# Side-chain changes in a nanobody designed against polyhydroxyalkanoic acid synthase

The target is polyhydroxyalkanoic acid synthase from Pseudomonadota, and the sequence used here may represent a single domain. Its site combines helices, loops and strands, and presents both hydrophobic and charged side chains.

Target sequence: MRVPIKHDLPKEEVRRRLRERMPELPEHMPGGAAEMSSEWPSEDCMKLAVTAVGQTVRVAIEIEEKQVIVDLDLPPMLSFFKPLIAAAVADKGTRLLSGPDSDRGTKS

Starting nanobody (VHH) sequence: QVQLQESGGGLVQAGGSLRLSCVASGRIPDDAIMVWFRQAPGKERKFVAAISIYGTSYAESVKGRFTISRDNAKNTVHLQMNSLKPEDTAVYYCHSLDLDNLRSYWGKGTQVTVSS

Predicted starting complex, target first:
């Protein structure tokens, strides 16, 4: 599943925001543990593997000049609500890439 | 840390109805995906229904019979199950997925048994 997210940022700023938003390792889950790993095979490609619900989701994030492509490889159990996941990724990615100086825009 | 607790399960005759509830003991983000799964004995856990601020989704086998809803004021998700069939017999699990930090939480499950 590919989710394009438009941006007007320099690629260096996109990389910085992605590195800062790296999720922390989940600490506790009833009935199981989630695991996450990340790597940067190149300066324009970030890869994530997230294990949750006993399932592994693989994510490839490709940084382009005017968009970021989020490519999600959803396991069968999660594919049933794929539209909800796609909508969330698009919304959160747009917020990440459209705000000034990363998503410091917090309402208290 | 979120703790999820399901309730409302039980024994019901085919054609009957049940309303499941899942109450969270901690804060759940408004944009979390709340999901119902079910697991029959000796079988894999299967998707039933999901709800988020972006909409709802249902397994084909339950469309038109089950309705998922969320009451944010009470930190509760419901599953209204109508026209129940023996094949709906399973343990029903509530699940919360937070896409901001990739954390997920499971309830302990509630048994639903549908007799013919």
């Amino acid at each position: 599943m590919r989710v394009p997210i438009k941006h007007d940022l320099p690629k260096e700023e996109v990389r910085r925001r992605l590195r800062e938003r790296m999720p922390e390792l989940p600490e506790h889950m009833p009935g199981g543990a989630a695991e996450m790993s990340s790597e940067w095979p190149s300066e324009d490609c970030m890869k994530l593997a997230v294990t949750a619900v006993g399932q592994t989701v693989r994510v490839a994030i490709e940084i382009e000049e005017k968009q970021v492509i989020v490519d999600l490889d959803l396991p069968p159990m999660l594919s049933f609500f794929k539209p909800l996941i796609a909508a969330a990724v698009a919304d959160k990615g747009t917020r990440l890439l459209s705000g000034p100086d990363s998503d410091r825009g917090t309402k208290s | 840390q979120v703790q999820l607790q399901e309730s409302g399960g039980g024994l019901v005759q085919a054609g009957g109805s049940l309303r499941l509830s899942c109450v969270a003991s901690g804060r759940i983000p408004d944009d979390a995906i709340m999901v119902w799964f079910r697991q029959a004995p000796g079988k894999e856990r299967k998707f039933v229904a999901a709800i988020s601020i972006y909409g709802t989704s249902y397994a084909e086998s339950v469309k038109g019979r089950f309705t998922i809803s969320r009451d944010n004021a009470k930190n509760t998700v419901h599953l209204q199950m109508n026209s129940l069939k023996p094949e709906d017999t399973a343990v029903y699990y509530c699940h919360s997925l937070d896409l901001d930090n990739l954390r997920s939480y499971w309830g302990k499950g509630t048994q639903v048994t549908v007799s013919s």

Residues are numbered sequentially along each chain, without an antibody numbering scheme. All structures and binding outcomes here are computational estimates, and none has been measured.

In the starting model, binder I33, V35, F47, A50 and S57 gather around target F81. Binder Y54 lies against a target helix, and binder D31 and D100 form salt bridges with target K92. Each design is made from the best design so far and compared with it.

## The CDR loops across the site

The first design combines I51F and L99I, and the predicted call is better binding. In CDR2, binder I51 only grazes target L84, and F51 has no consistent target contact. In CDR3, binder residue 99 rests against target K92 both before and after the change.

The contacts do not explain the gain. The aromatic ring or the branching of isoleucine may help shape the loops, but neither change is tested alone. Both are carried forward.

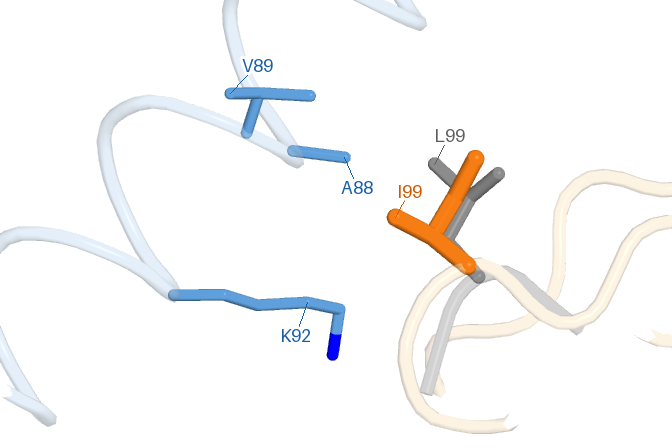
Binder L99I is shown with target A88, V89 and K92, with the old side chain in gray, the new one in orange and target residues in blue. Only one of the repeated predictions is pictured each time, with dashes for its possible hydrogen bonds; the text follows the consensus of the predictions, so the two can differ.

For the binder in complex with the target, I33V is predicted to be a strongly affinity-reducing change. Binder I33, in CDR1, nestles against the hydrophobic patch formed by target F81, L84 and I85, whereas the valine variant cannot be placed reliably on the target. Valine keeps the branching and nonpolar character of isoleucine but is one carbon smaller, which suggests that filling this patch takes the longer side chain. I33 is retained.

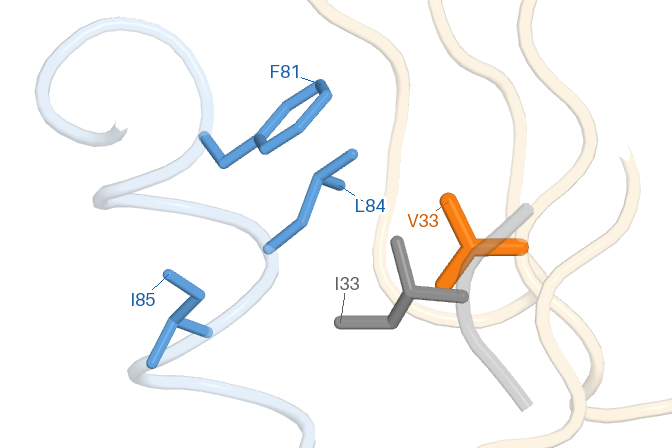
Binder I33V is shown with target F81, L84 and I85.

S104T renders the binder neither more nor less potent in its predicted binding. Serine and threonine at this CDR3 position both just brush target A52. The added methyl group apparently finds little to bury and little to collide with, and the change is not kept.

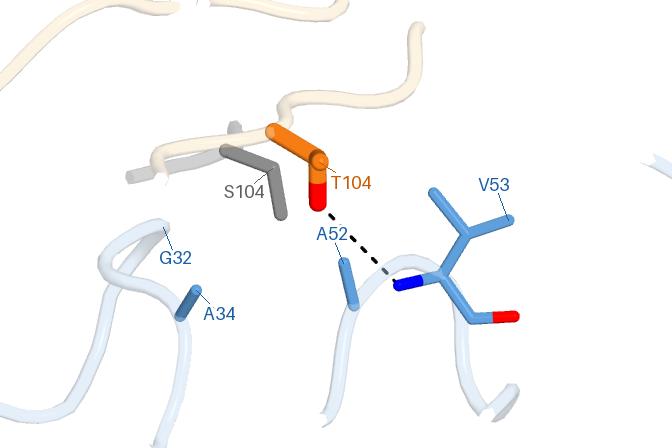
Binder S104T is shown with target G32, A34, A52 and V53.

Introducing S57V together with S104A is expected to raise binding to the target. Binder S57, in CDR2, hydrogen-bonds to the backbone of target F80 in the starting model, but in the best design so far it only skims target F80, F81 and L84. V57 sits firmly against target F81 and L84. In CDR3, binder A104 keeps the light contact with target A52 and also grazes target V53.

A branched hydrocarbon plausibly suits the phenylalanine and leucine surface better than a small hydroxyl side chain does, although the contributions of the two changes cannot be separated. Both are carried forward.

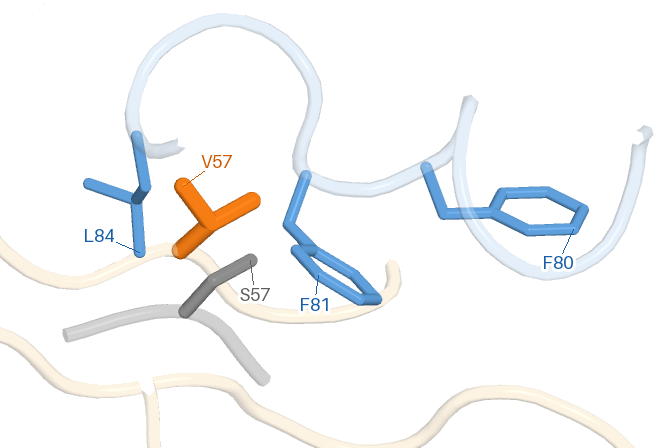
Binder S57V is shown with target F80, F81 and L84.

If D31N is applied to the binder, predicted binding goes up. Binder D31, in CDR1, forms a salt bridge with target K92, while the neutral N31 makes only glancing contact with target R95. The CDR3 contacts also rearrange. Binder D100 gives up its packing and salt bridge with target K92, gaining a backbone hydrogen bond to that residue and a salt bridge with target R95. Binder I99 shifts from target K92 to target A88.

One interpretation is that both aspartates were competing for the same lysine, and that removing one charge lets CDR3 settle more favorably along the helix. D31N is carried forward.

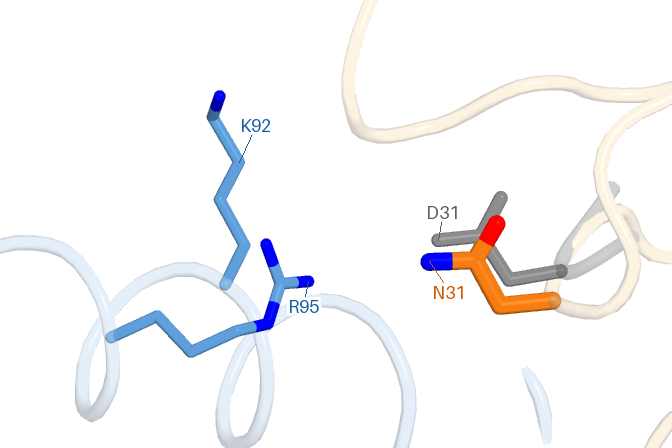
Binder D31N is shown with target K92 and R95.

## The surface facing target F81

The computed outcome of V35Q is a large destabilization of the complex. Binder V35, in CDR1, lies against the ring of target F81, and with glutamine the model yields no dependable binding arrangement. Glutamine is longer and ends in a polar amide, so it probably crowds the ring and lacks hydrogen-bond partners in these nonpolar surroundings. V35 stays.

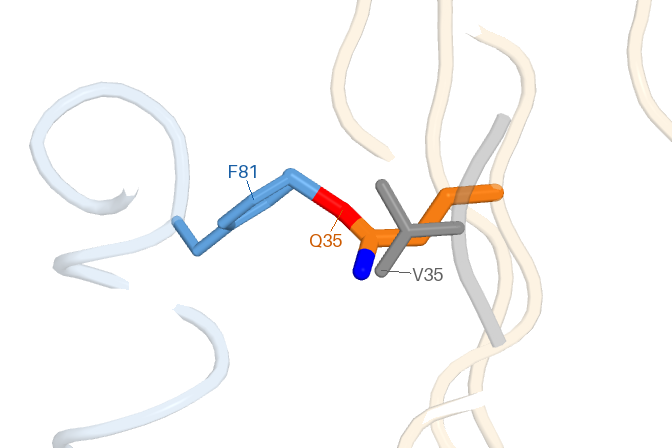
Binder V35Q is shown with target F81.

For L97T, the predicted call is worse binding. Binder L97 reaches from CDR3 to press against target F81, whereas the shorter T97 scarcely meets the ring. The likely cost is reduced hydrophobic cover for that phenylalanine, with a hydroxyl group introduced where there was only hydrocarbon. The change is dropped.

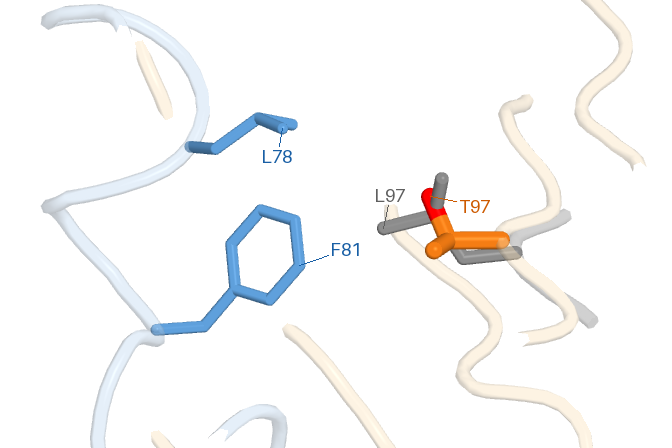
Binder L97T is shown with target L78 and F81.

In the modelled complex, L97E is an affinity-reducing change. Binder E97 is long enough to keep the leucine's contact with target F81, and it also meets target L78. Elsewhere, binder L102 gains contact with target V50, while binder V57 loses its packing against target F81.

Reach alone therefore seems insufficient, perhaps because a carboxylate is costly to pull out of water and place against nonpolar residues. The threonine and glutamate results together point to a preference for a sizeable hydrophobic side chain, and L97 is retained.

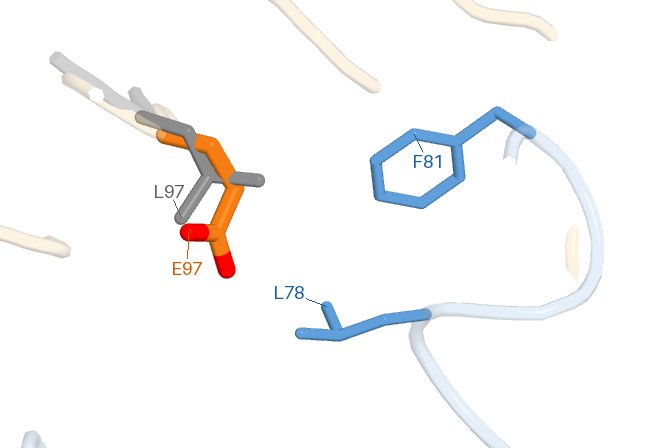
Binder L97E is shown with target L78 and F81.

## The target helix and its adjoining loop

D100P renders the binder less potent at binding the target in the prediction. Binder D100, in CDR3, makes a backbone hydrogen bond to target K92 and a salt bridge with target R95. P100 leans against target K92 but makes neither polar interaction. Proline has no charge, lacks a backbone amide hydrogen and restricts the shape of the loop, any of which could contribute to the loss. D100 is kept.

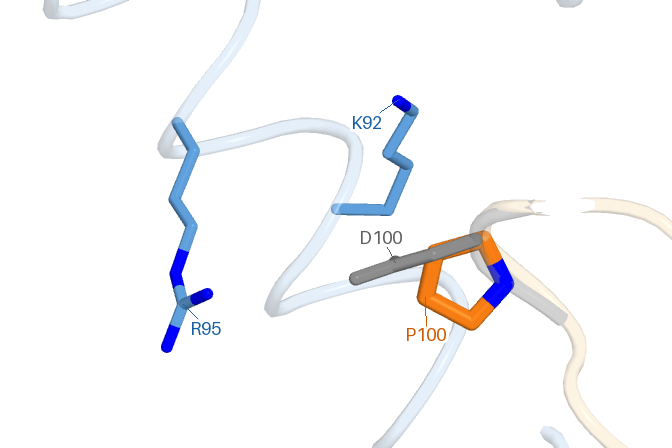
Binder D100P is shown with target K92 and R95.

Introducing V35T with L97T is predicted to lower binding sharply. Binder V35 and L97 both bear on target F81, and the double variant has no well-defined position on the target. L97T alone carries a smaller penalty, so V35T appears to add to the damage, at least in this combination. Threonine is nearly the same shape as valine, which implicates polarity beside the aromatic ring and agrees with the V35Q result. Neither change is kept.

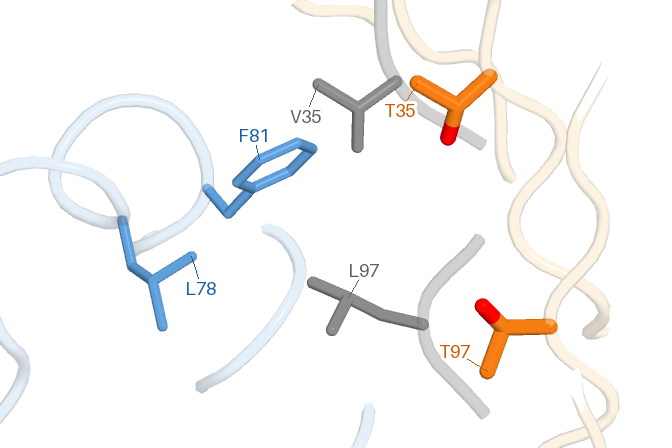
Binder V35T and L97T are shown with target L78 and F81.

If Y54V is applied to the binder, computed binding goes down steeply. Binder Y54, in CDR2, lies across target A87, A88 and D91 and hydrogen-bonds to the aspartate. No trustworthy complex emerges for the valine variant. The small alanines probably leave a flat stretch of helix that a broad ring can cover and a short, branched side chain cannot. Y54 stays.

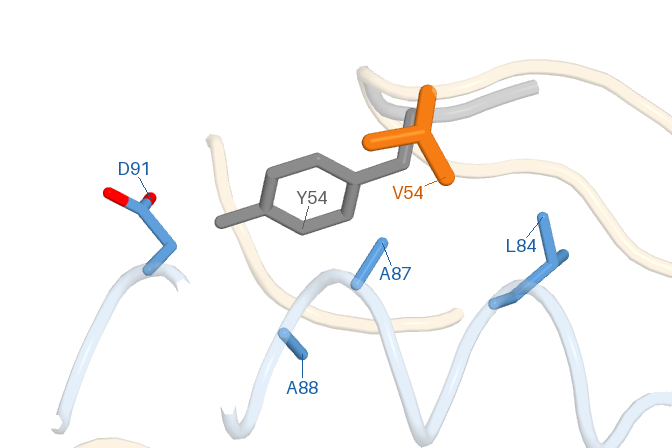
Binder Y54V, overlaid on the earlier design's pose, is shown with target L84, A87, A88 and D91.

The predicted outcome of Y54F is a complex of essentially unchanged stability. Binder F54 still covers target A87, A88 and D91, but without the hydroxyl it makes no hydrogen bond to target D91. Read alongside Y54V, this suggests that the ring supplies most of the value at this position, and that the hydrogen bond offers little over bonding to water. The best design so far keeps its tyrosine.

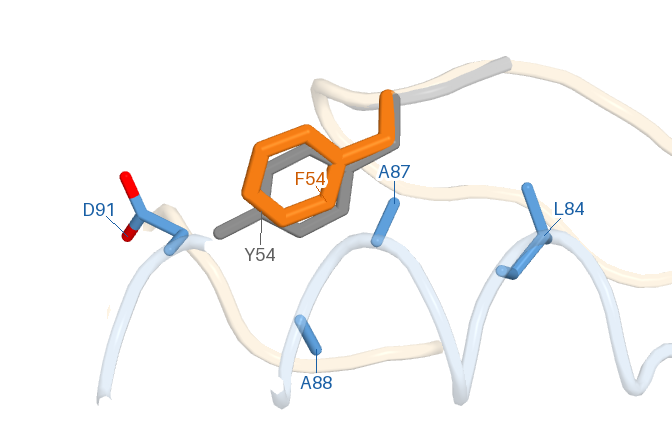
Binder Y54F is shown with target L84, A87, A88 and D91.

For Y54R combined with D100E, the predicted call is far worse binding. Before the changes, binder Y54 covers the target helix around A87 and A88, and binder D100 engages target K92 and R95. Afterwards, the binder's placement is too uncertain for contacts to be assigned.

Arginine replaces the ring with a flexible, charged chain, while glutamate keeps the negative charge but extends it by one carbon. Loss of the ring would fit the other results at position 54, but neither change is isolated here. Both are discarded.

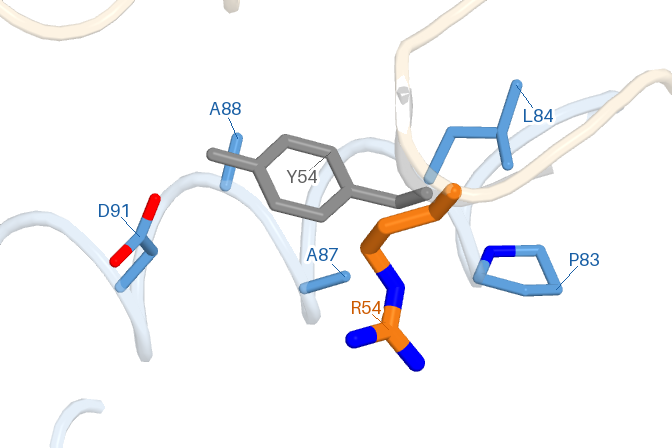
Binder Y54R, overlaid on the earlier design's pose, is shown with target P83, L84, A87, A88 and D91.

For the binder in complex with the target, the pairing of I33V and D100H is computed to be strongly affinity-reducing. It shortens the binder side chain that meets target F81, L84 and I85 and removes the carboxylate that pairs with target R95. The resulting model gives no reliable contacts. Because I33V alone already causes a large predicted loss, this design says little about histidine at position 100. Neither change is carried forward.

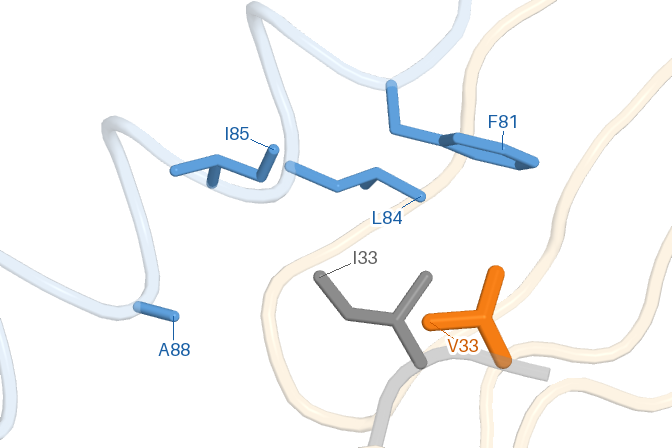
Binder I33V is shown with target F81, L84, I85 and A88.

## The CDR3 flank and the base of CDR2

L102Q with A104V renders the binder much less potent in its modelled binding. Both positions lie in CDR3 and meet the target only lightly in the best design so far: binder L102 at target A34 and M36, and binder A104 at target G32 and A52. The variant does not settle into a credible binding arrangement.

Such faint contacts do not account for so large a loss. Leucine may support the loop's shape, or valine may crowd it, although the similarly sized threonine is tolerated at position 104 in an earlier design. The cause remains unresolved, and both changes are dropped.

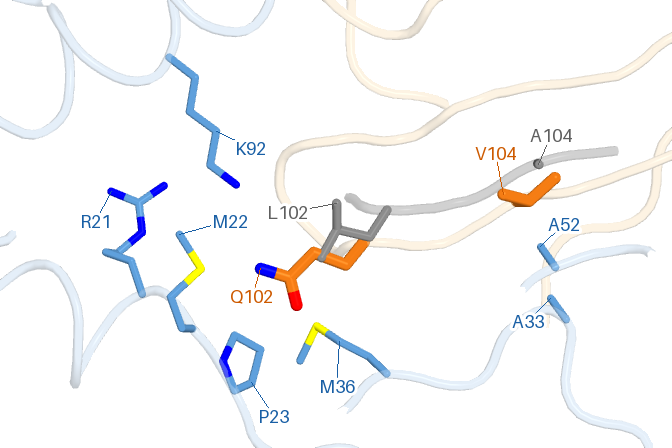
Binder L102Q and A104V are shown with target R21, M22, P23, A33, M36, A52 and K92.

Introducing A50T and Y105W is expected to lower binding greatly. Binder A50, in CDR2, sets its methyl group against target F81, while binder Y105, in CDR3, has no persistent target contact. With both changed, the bound orientation becomes uncertain. The larger, more polar threonine may intrude on the space occupied by target F81, but an indirect effect of tryptophan on CDR3 cannot be excluded. Neither change is kept.

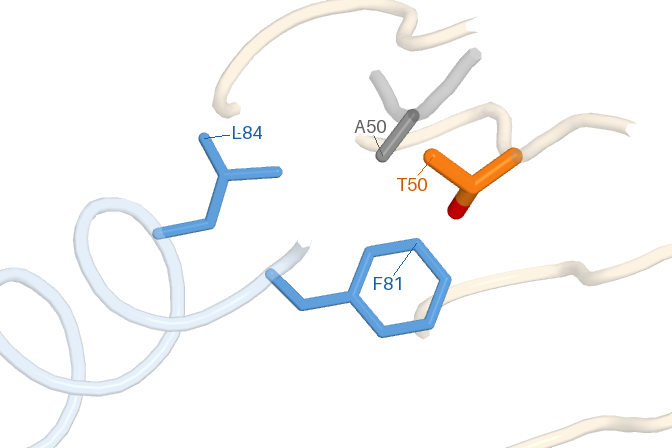
Binder A50T is shown with target F81 and L84.

## The whole interface

The best design overall carries D31N, I51F, S57V, L99I and S104A. Its predicted binding is far better than that of the starting nanobody, and its interface is modelled with moderate confidence.

Final nanobody sequence: QVQLQESGGGLVQAGGSLRLSCVASGRIPDNAIMVWFRQAPGKERKFVAAFSIYGTVYAESVKGRFTISRDNAKNTVHLQMNSLKPEDTAVYYCHSLDIDNLRAYWGKGTQVTVSS

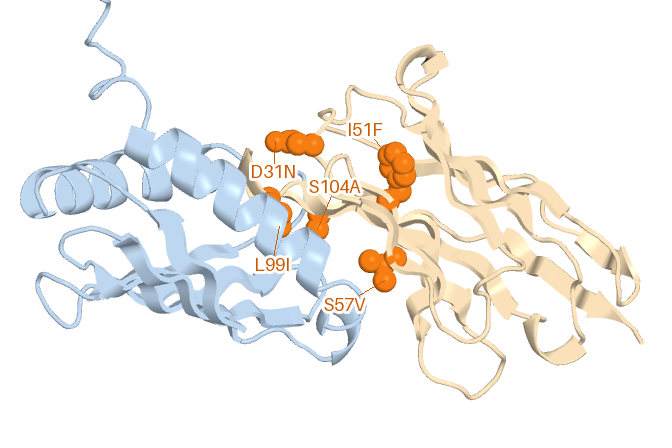
The whole final complex is shown with the target in pale blue, the binder in pale orange and the side chains that differ from the start as orange spheres.

The predictions favor a closely fitted, nonpolar enclosure for target F81, built from binder I33, V35, F37, F47, A50, V57 and L97. Single changes support isoleucine at 33, valine at 35 and leucine at 97, while the evidence for alanine at 50 and valine at 57 comes from paired changes. Binder framework residues F37, F47 and W106, which are not varied, extend this surface toward target M77, F80 and V53.

Along the target helix, the predictions favor an aromatic ring at binder position 54, either tyrosine or phenylalanine, over target A87 and A88. They also favor neutral asparagine at binder position 31 and aspartate at 100, an arrangement that pairs the aspartate with target R95 and sets binder I99 against target A88 and V89.

The changes to avoid, on these predictions, are shortening binder I33, placing polar or charged groups at 35 or 97, removing the ring at 54 and putting proline at 100. The pairs L102Q with A104V and A50T with Y105W are also disfavored, though the responsible change in each is unknown.